Side-chain preferences of a nanobody modeled against 4-carboxymuconolactone decarboxylase

An arginine on a helix near the N-terminus marks the site considered here on bacterial 4-carboxymuconolactone decarboxylase. The binder, a 116-residue nanobody, lays its CDR3 against this arginine. All structures and effects on binding described below are computed estimates, and none has been measured.

The target sequence is MTDKDLYERGMTVRRSVLGDAHVDRSLERATGFDADFQEFITKTAWGQIWTRPGLDIRTRSMLTIAMLAALGKDGELKLHIRATRNTGVTRDEVKEILMQAAVYAGIPAANHAIALARAVYAEMDEEDTKQQSTSRG

The starting nanobody sequence is EVQLVESGGGQVETGGSLRLSCQASGSTSSIIIMAWFRQRPGKEREFVATILVGNGYPTYGSSVKGRFTISRDNAKSTVYLQMNSLKPEDTAVYYCYAVANGDDSWGQGTQVTVSS

Structure prediction before any mutation:
């Protein structure tokens, strides 16, 4: 597999998981300072890890949320909670993931993550209402 | 390995519709994402749409959202691109693309021409 082929594969997976709006914003904001790092992540995380046969995309999505919640990575956590719409992890399953994290990463971390998830879901619901109104209008 | 064959391209007037098909064969159980790309005259290849094989969730490029619909028939290992409200700027070679575990595949492409 050529380096260009790996990048295209990684970008395809990234769009499918994170959504077009996020990826387009990341590409628009990229500069010479971070371009090599973004290419590295696209190839290694999205092109190589997320495509490995041992776990499906849905399971990888769940694991990613658990680790981000445990590490307190709010921005990435919100992004990956939003990504569950694409990866097929339900809101009830996100709840179960954070219940698990309460035991193994600590109740304060899980409580914080639950608050972030509620906020993300409220935003998503409001966006869906706006899009329905616009489409009908 | 996975092989992809596109069909359904052709010529249509502005405002018209076309439906592209992409038949996958070979190791199709390894496919995790199917996608459409296109290459317009004088331009680089660009993303059009993806569909996750597991749950069927689609994504779309901004220039086609609301007009194109990607869908999949799991039993036949086939992905479709329904193209409505076609515009001259949609004229391109459309490529089917599959991401499989540890590999990927491209089709040969099918020409879509939208006349004024």
């Amino acid at each position: 597999m050529t380096d260009k082929d790996l990048y295209e594969r990684g970008m395809t997976v990234r769009r499918s998981v994170l959504g077009d709006a996020h990826v387009d914003r990341s590409l628009e904001r990229a500069t010479g300072f971070d371009a090599d790092f973004q290419e590295f992540i696209t190839k290694t995380a999205w092109g190589q890890i997320w495509t490995r046969p041992g776990l499906d995309i849905r399971t990888r999505s769940m694991l990613t949320i658990a680790m981000l919640a445990a590490l307190g990575k709010d921005g990435e956590l919100k992004l990956h909670i939003r990504a569950t719409r694409n990866t097929g992890v339900t809101r009830d399953e996100v709840k179960e993931i954070l219940m698990q994290a309460a035991v193994y990463a600590g109740i304060p971390a899980a409580n914080h993550a639950i608050a972030l998830a509620r906020a993300v879901y409220a935003e998503m619901d409001e966006e869906d209402t706006k899009q329905q109104s616009t489409s009908r209008g | 390995e996975v092989q992809l064959v596109e069909s359904g391209g052709g010529q249509v007037e502005t405002g018209g519709s076309l439906r592209l098909s992409c038949q996958a064969s070979g190791s199709t159980s390894s496919i995790i994402i199917m996608a459409w790309f296109r290459q317009r005259p004088g331009k680089e290849r660009e993303f059009v749409a993806t569909i996750l094989v597991g749950n069927g969730y689609p994504t779309y490029g901004s220039s086609v959202k609301g007009r194109f619909t990607i869908s999949r028939d799991n039993a036949k290992s086939t992905v479709y691109l329904q193209m409505n409200s076609l515009k001259p700027e949609d004229t391109a070679v459309y490529y089917c693309y599959a991401v499989a575990n540890g590999d990927d595949s491209w089709g040969q492409g099918t020409q879509v021409t939208v006349s004024s």

Residues are numbered sequentially along each chain, without an antibody numbering scheme. The arginine is target R9, and its helix continues through T12, V13, R15 and S16. The nanobody also reaches target D20, the stretch from T51 to I57, and N86. Each mutant is built on and compared with the template, the best design so far. Mutations always refer to the nanobody.

The mutant I32D is predicted to be strongly affinity-lowering. In the template, I32 of CDR1 rests against target T51, whereas the mutant yields no reliable model of the complex. A carboxylate is costly to shield from water, which may explain why it cannot replace this nonpolar contact.

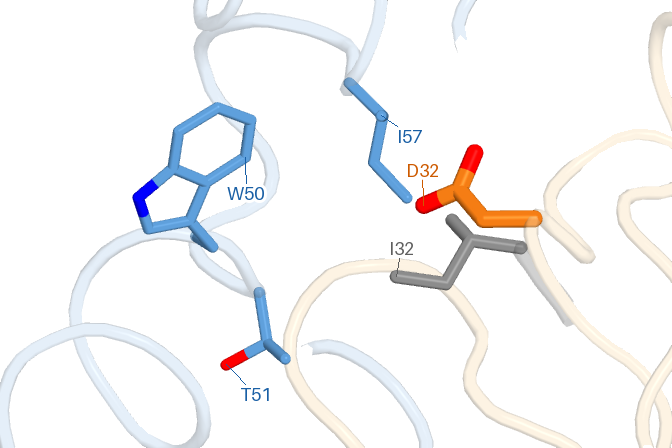
Close-up of I32D near target W50, T51 and I57, with the old side chain in gray, the new one in orange and target residues in blue. The close-ups each come from a single predicted structure, whose polar contacts are dashed; the discussion ignores those that don't recur across predictions.

If I33H is made, the nanobody is expected to bind far worse. I33, also in CDR1, lies against target V13, S16 and I57, and with histidine the complex cannot be modeled with confidence. A flat, polar ring is plausibly a poor match for this largely aliphatic patch.

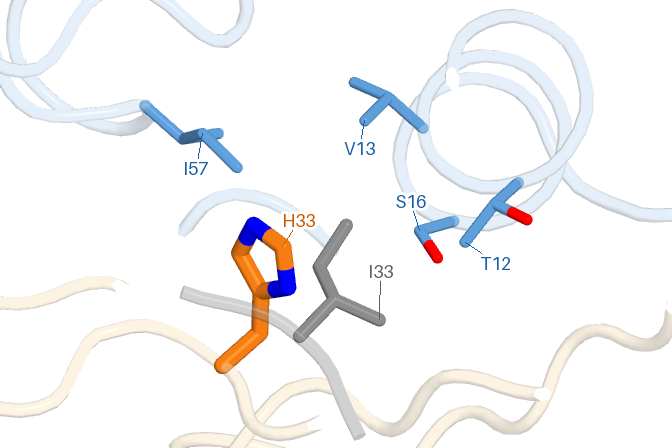
Close-up of I33H with target T12, V13, S16 and I57.

In the computational screen, I33F/V99P is predicted to weaken binding greatly. Along with I33, it replaces V99 of CDR3, which touches target R9 and T12, and no dependable binding pose emerges. Phenylalanine may be too bulky, or proline may distort the CDR3 backbone, but the effects cannot be separated.

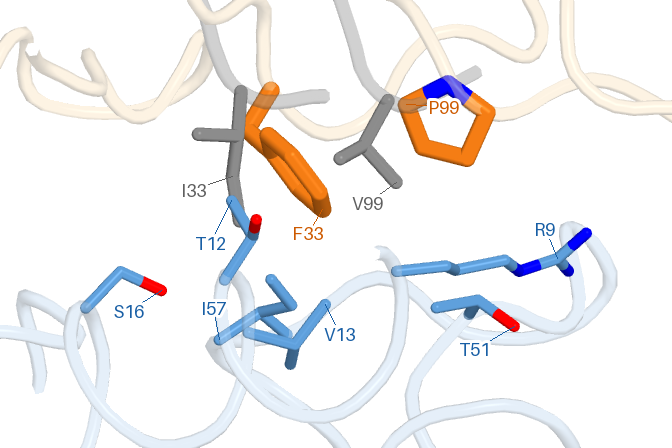
Close-up of I33F/V99P with target R9, T12, V13, S16, T51 and I57.

Modeling suggests that, upon T59K, the nanobody loses much of its affinity. T59 of CDR2 only grazes target R15, S16 and D20, yet the lysine mutant has no trustworthy pose. Such faint contacts do not explain the loss, although a long, positive side chain might be crowded here or repelled by R15.

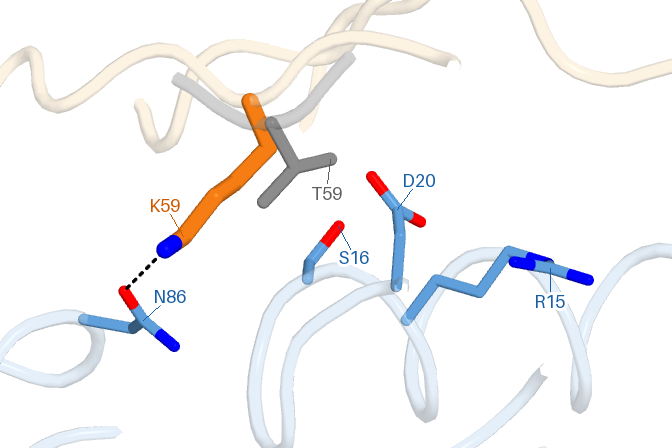
Close-up of T59K with target R15, S16, D20 and N86.

Judged against the template, L52F confers diminished predicted binding. L52 of CDR2 touches target S16, and the phenylalanine extends to V17, I57 and N86 as well. Meanwhile, nanobody V99 loses its contact with target R9. The larger ring may gain its local contacts by shifting the rest of the interface.

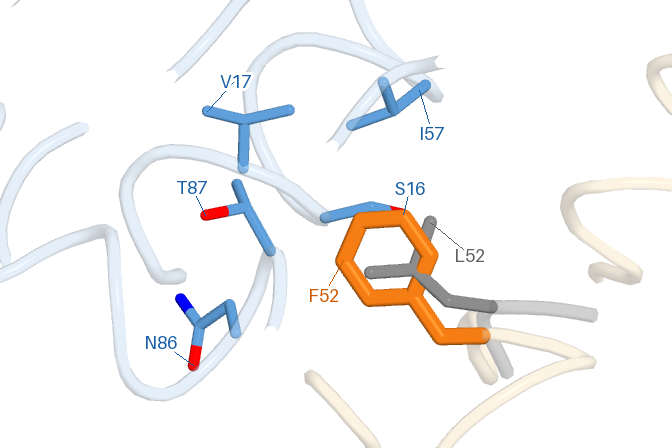
Close-up of L52F with target S16, V17, I57, N86 and T87.

The mutant Y57F is predicted to be affinity-enhancing, and it becomes the template. Y57 of CDR2 lies against target R85 and N86 and forms a hydrogen bond to N86, while the phenylalanine retains only the packing against N86. The contacts alone do not account for the gain. Possibly the hydroxyl's bond does not repay the cost of removing it from water.

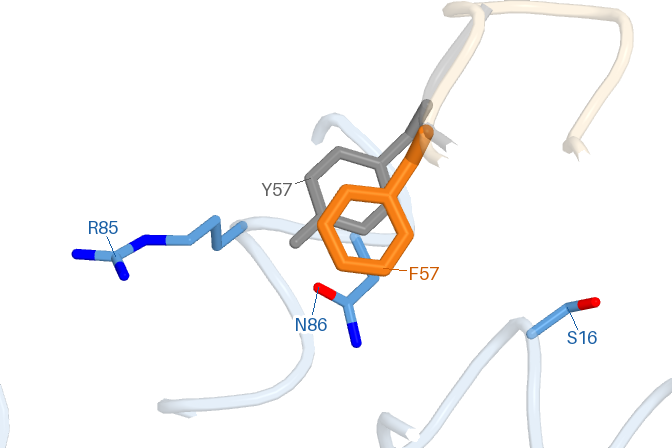
Close-up of Y57F with target S16, R85 and N86.

If P58A/N101Y is made, the nanobody is expected to bind about equally well, so the template stands. Position 58 in CDR2 has no persistent target contact with either side chain. In CDR3, the tyrosine preserves the contact of N101 with target P53, reaches D56 and forms a hydrogen bond to the backbone of I57. Nanobody I32, however, loses target T51, so gains and losses may cancel.

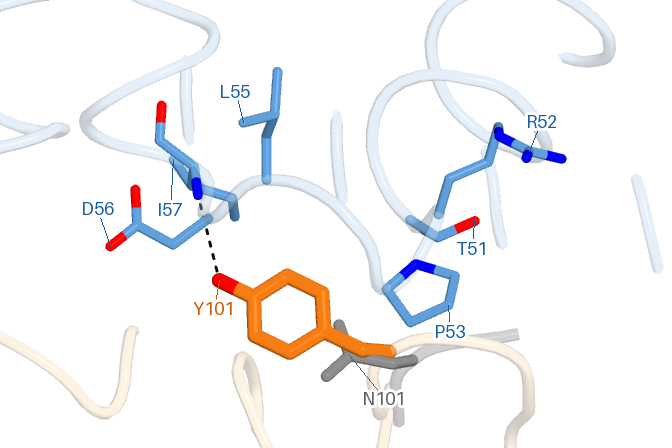
Close-up of N101Y with target T51, P53, D56 and I57.

The screen predicts that Y97L weakens binding severely. Y97, at the base of CDR3, covers target R9 and T12, whereas leucine scarcely reaches T12. The length and broad face of the aromatic side chain are probably needed to meet this part of the helix.

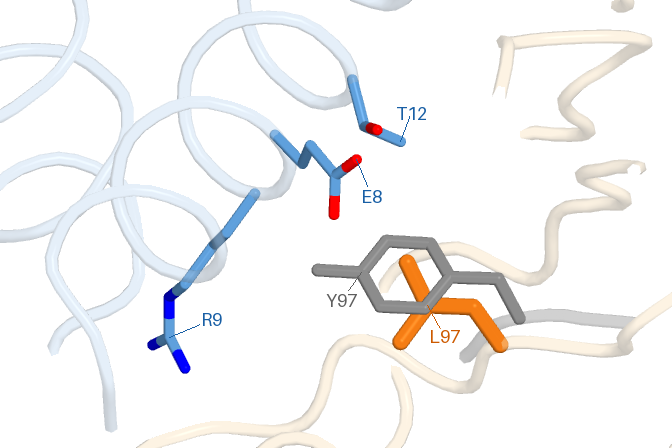
Close-up of Y97L with target E8, R9 and T12.

Modeling suggests that, upon N55T, the nanobody gains affinity, and the mutation joins Y57F in the template. Threonine keeps the hydrogen bond that N55 of CDR2 makes to the backbone of target N86, and adds packing against T87. Elsewhere, nanobody F57 gains contact with target G19, and nanobody D104 forms a salt bridge with R9. A compact side chain offering both a hydroxyl and a methyl group seems to suit this partly polar surface.

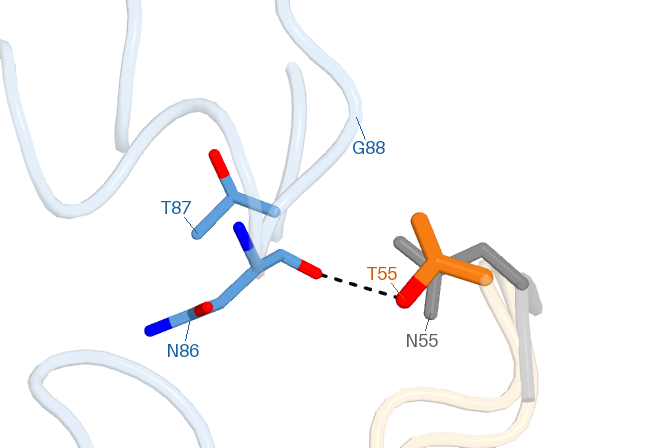
Close-up of N55T with target N86, T87 and G88.

Relative to the template, I33L confers reduced modeled binding. I33 now touches target T12, V13 and S16, and leucine keeps T12 and V13 but loses S16. New contacts of nanobody L52 with target S16 and of nanobody D104 with R9 do not compensate. Since the side chains are isomers, the position appears sensitive to shape, in keeping with the results for the ring-bearing replacements.

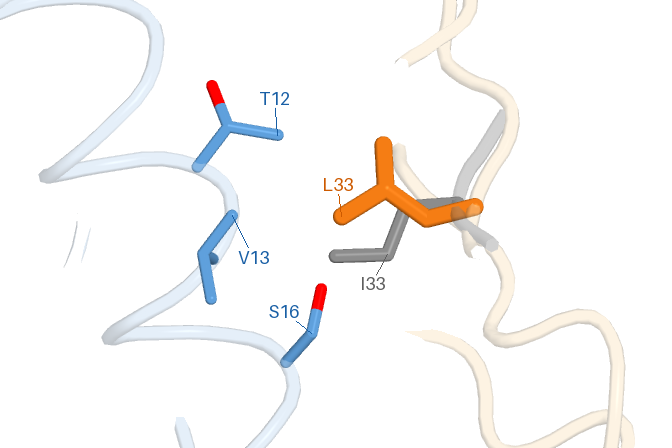
Close-up of I33L with target T12, V13 and S16.

The mutant D104Y is predicted to be roughly affinity-preserving and is not carried forward. The salt bridge between this CDR3 aspartate and target R9 gives way to a tyrosine that lies against M1, D5 and R9 and forms a hydrogen bond to D5. Nanobody Y97 also picks up contact with R9. The new interactions apparently make up for the lost charge pair.

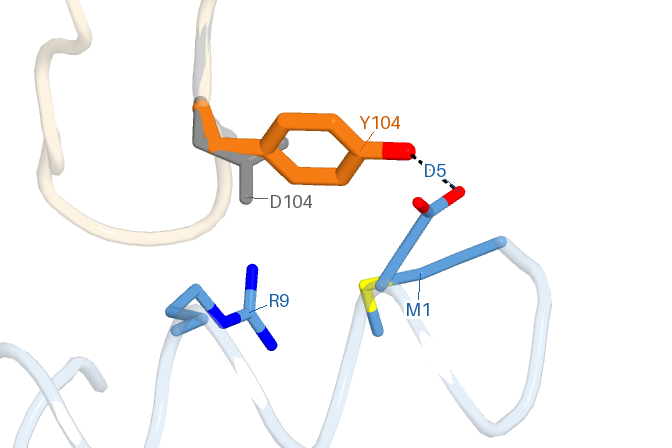
Close-up of D104Y with target M1, D5 and R9.

If L52H/Y97E is made, binding is expected to be far worse. L52 contacts target I57 in the current template, while histidine only brushes S16, I57, N86 and T87. The glutamate keeps the contact of Y97 with target T12 and adds a hydrogen bond to it. Nanobody T50 gains contact with T12 but loses its hydrogen bond to S16, and nanobody I32 leaves T51, although D104 gains packing against R9. Either mutation could be responsible, as each puts a more polar group where nonpolar surface met the target.

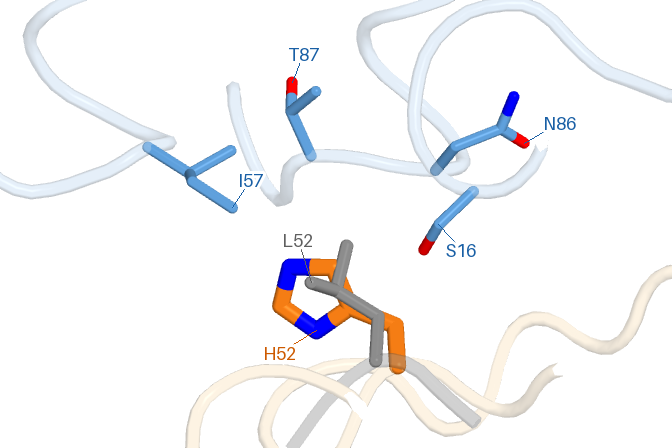
Close-up of L52H with target S16, I57, N86 and T87.

In the screen, F57E/N101A is predicted to weaken binding sharply. F57 by now spans target S16, G19 and N86, of which glutamate retains only N86. Alanine keeps the contact of N101 with target P53 but not with R52, and the salt bridge from nanobody D104 to R9 disappears. Loss of the ring is a plausible cause, though this pair does not isolate it.

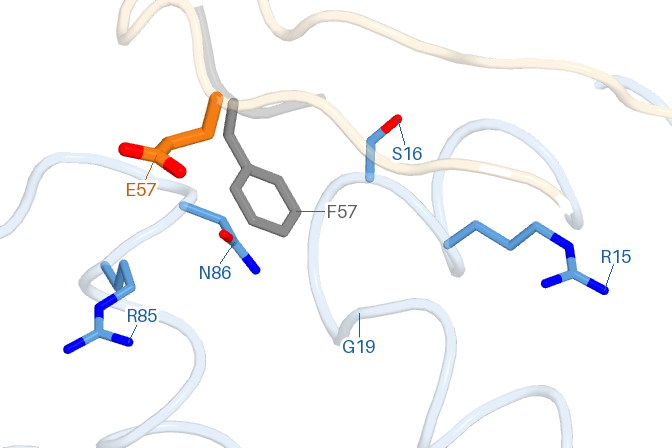
Close-up of F57E with target R15, S16, G19, R85 and N86.

Modeling suggests that, upon A100L/D103G, the nanobody gains affinity, and both mutations enter the template. Before and after, these CDR3 positions make only marginal contact, 100 with target T51 and 103 with R9. The visible change is that nanobody V99 now reaches target V13. The pair may act indirectly by reseating the loop, and neither mutation can be credited alone.

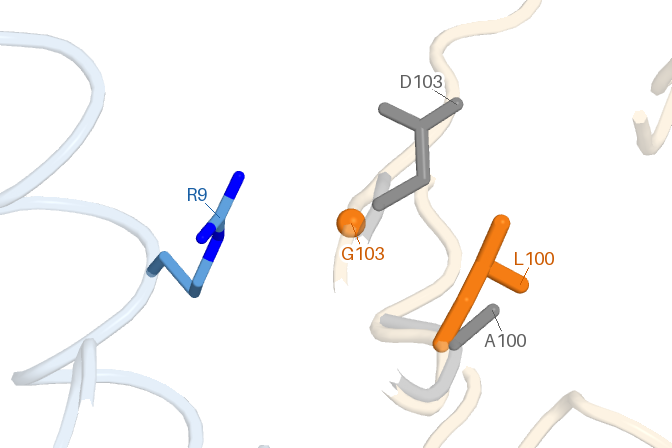
Close-up of A100L/D103G with target R9.

Compared with the template, F57L confers greatly diminished predicted binding. Like glutamate, leucine holds on to target N86 but loses S16 and G19. Nanobody I32 and T55 also lose target T51 and T87, respectively, despite new contacts of nanobody F37 with E8 and L52 with N86. Hydrophobicity alone thus seems insufficient, and the reach of an aromatic ring probably matters.

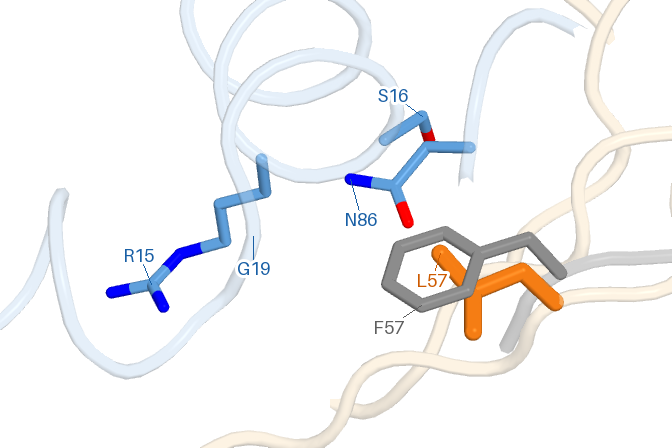
Close-up of F57L with target R15, S16, G19 and N86.

The best design overall is N55T/Y57F/A100L/D103G. It has a confidently modeled interface and is predicted to bind far better than the starting nanobody.

Its sequence is EVQLVESGGGQVETGGSLRLSCQASGSTSSIIIMAWFRQRPGKEREFVATILVGTGFPTYGSSVKGRFTISRDNAKSTVYLQMNSLKPEDTAVYYCYAVLNGGDSWGQGTQVTVSS

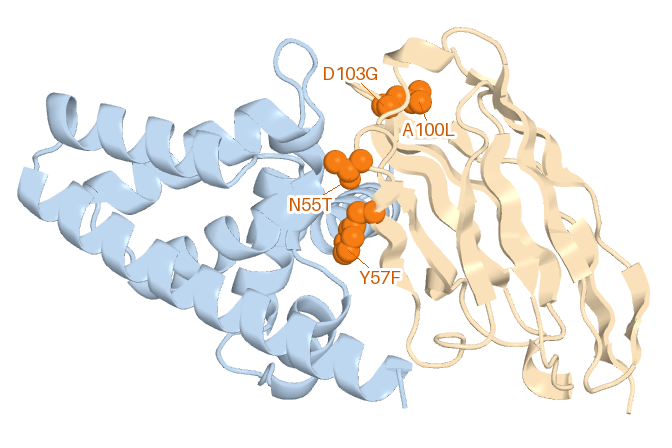
The final complex, with the target in pale blue, the nanobody in pale orange and side chains that differ from the start as orange spheres.

The predictions favor a binder that covers the target helix from R9 to S16 with closely fitted side chains: isoleucine at nanobody position 33 and tyrosine at 97, alongside V99 and a hydrogen bond from T50 to target S16. Nanobody I32 supplies nonpolar contact with target T51 and I57. Around target N86, the preferred residues are phenylalanine at 57 and threonine at 55, with leucine retained at 52. In CDR3, L100 and G103 are favored as a pair, while 104 accepts aspartate or tyrosine and 101 tolerates tyrosine, at least together with P58A. Framework residues E44, R45 and K65 form modeled salt bridges with target K4, E8 and D20, respectively, though their importance is untested. The predictions argue against aspartate at 32, lysine at 59, rings at 33 or 52, and even the conservative change to leucine at 33. At 57 and 97, they favor keeping an aromatic ring.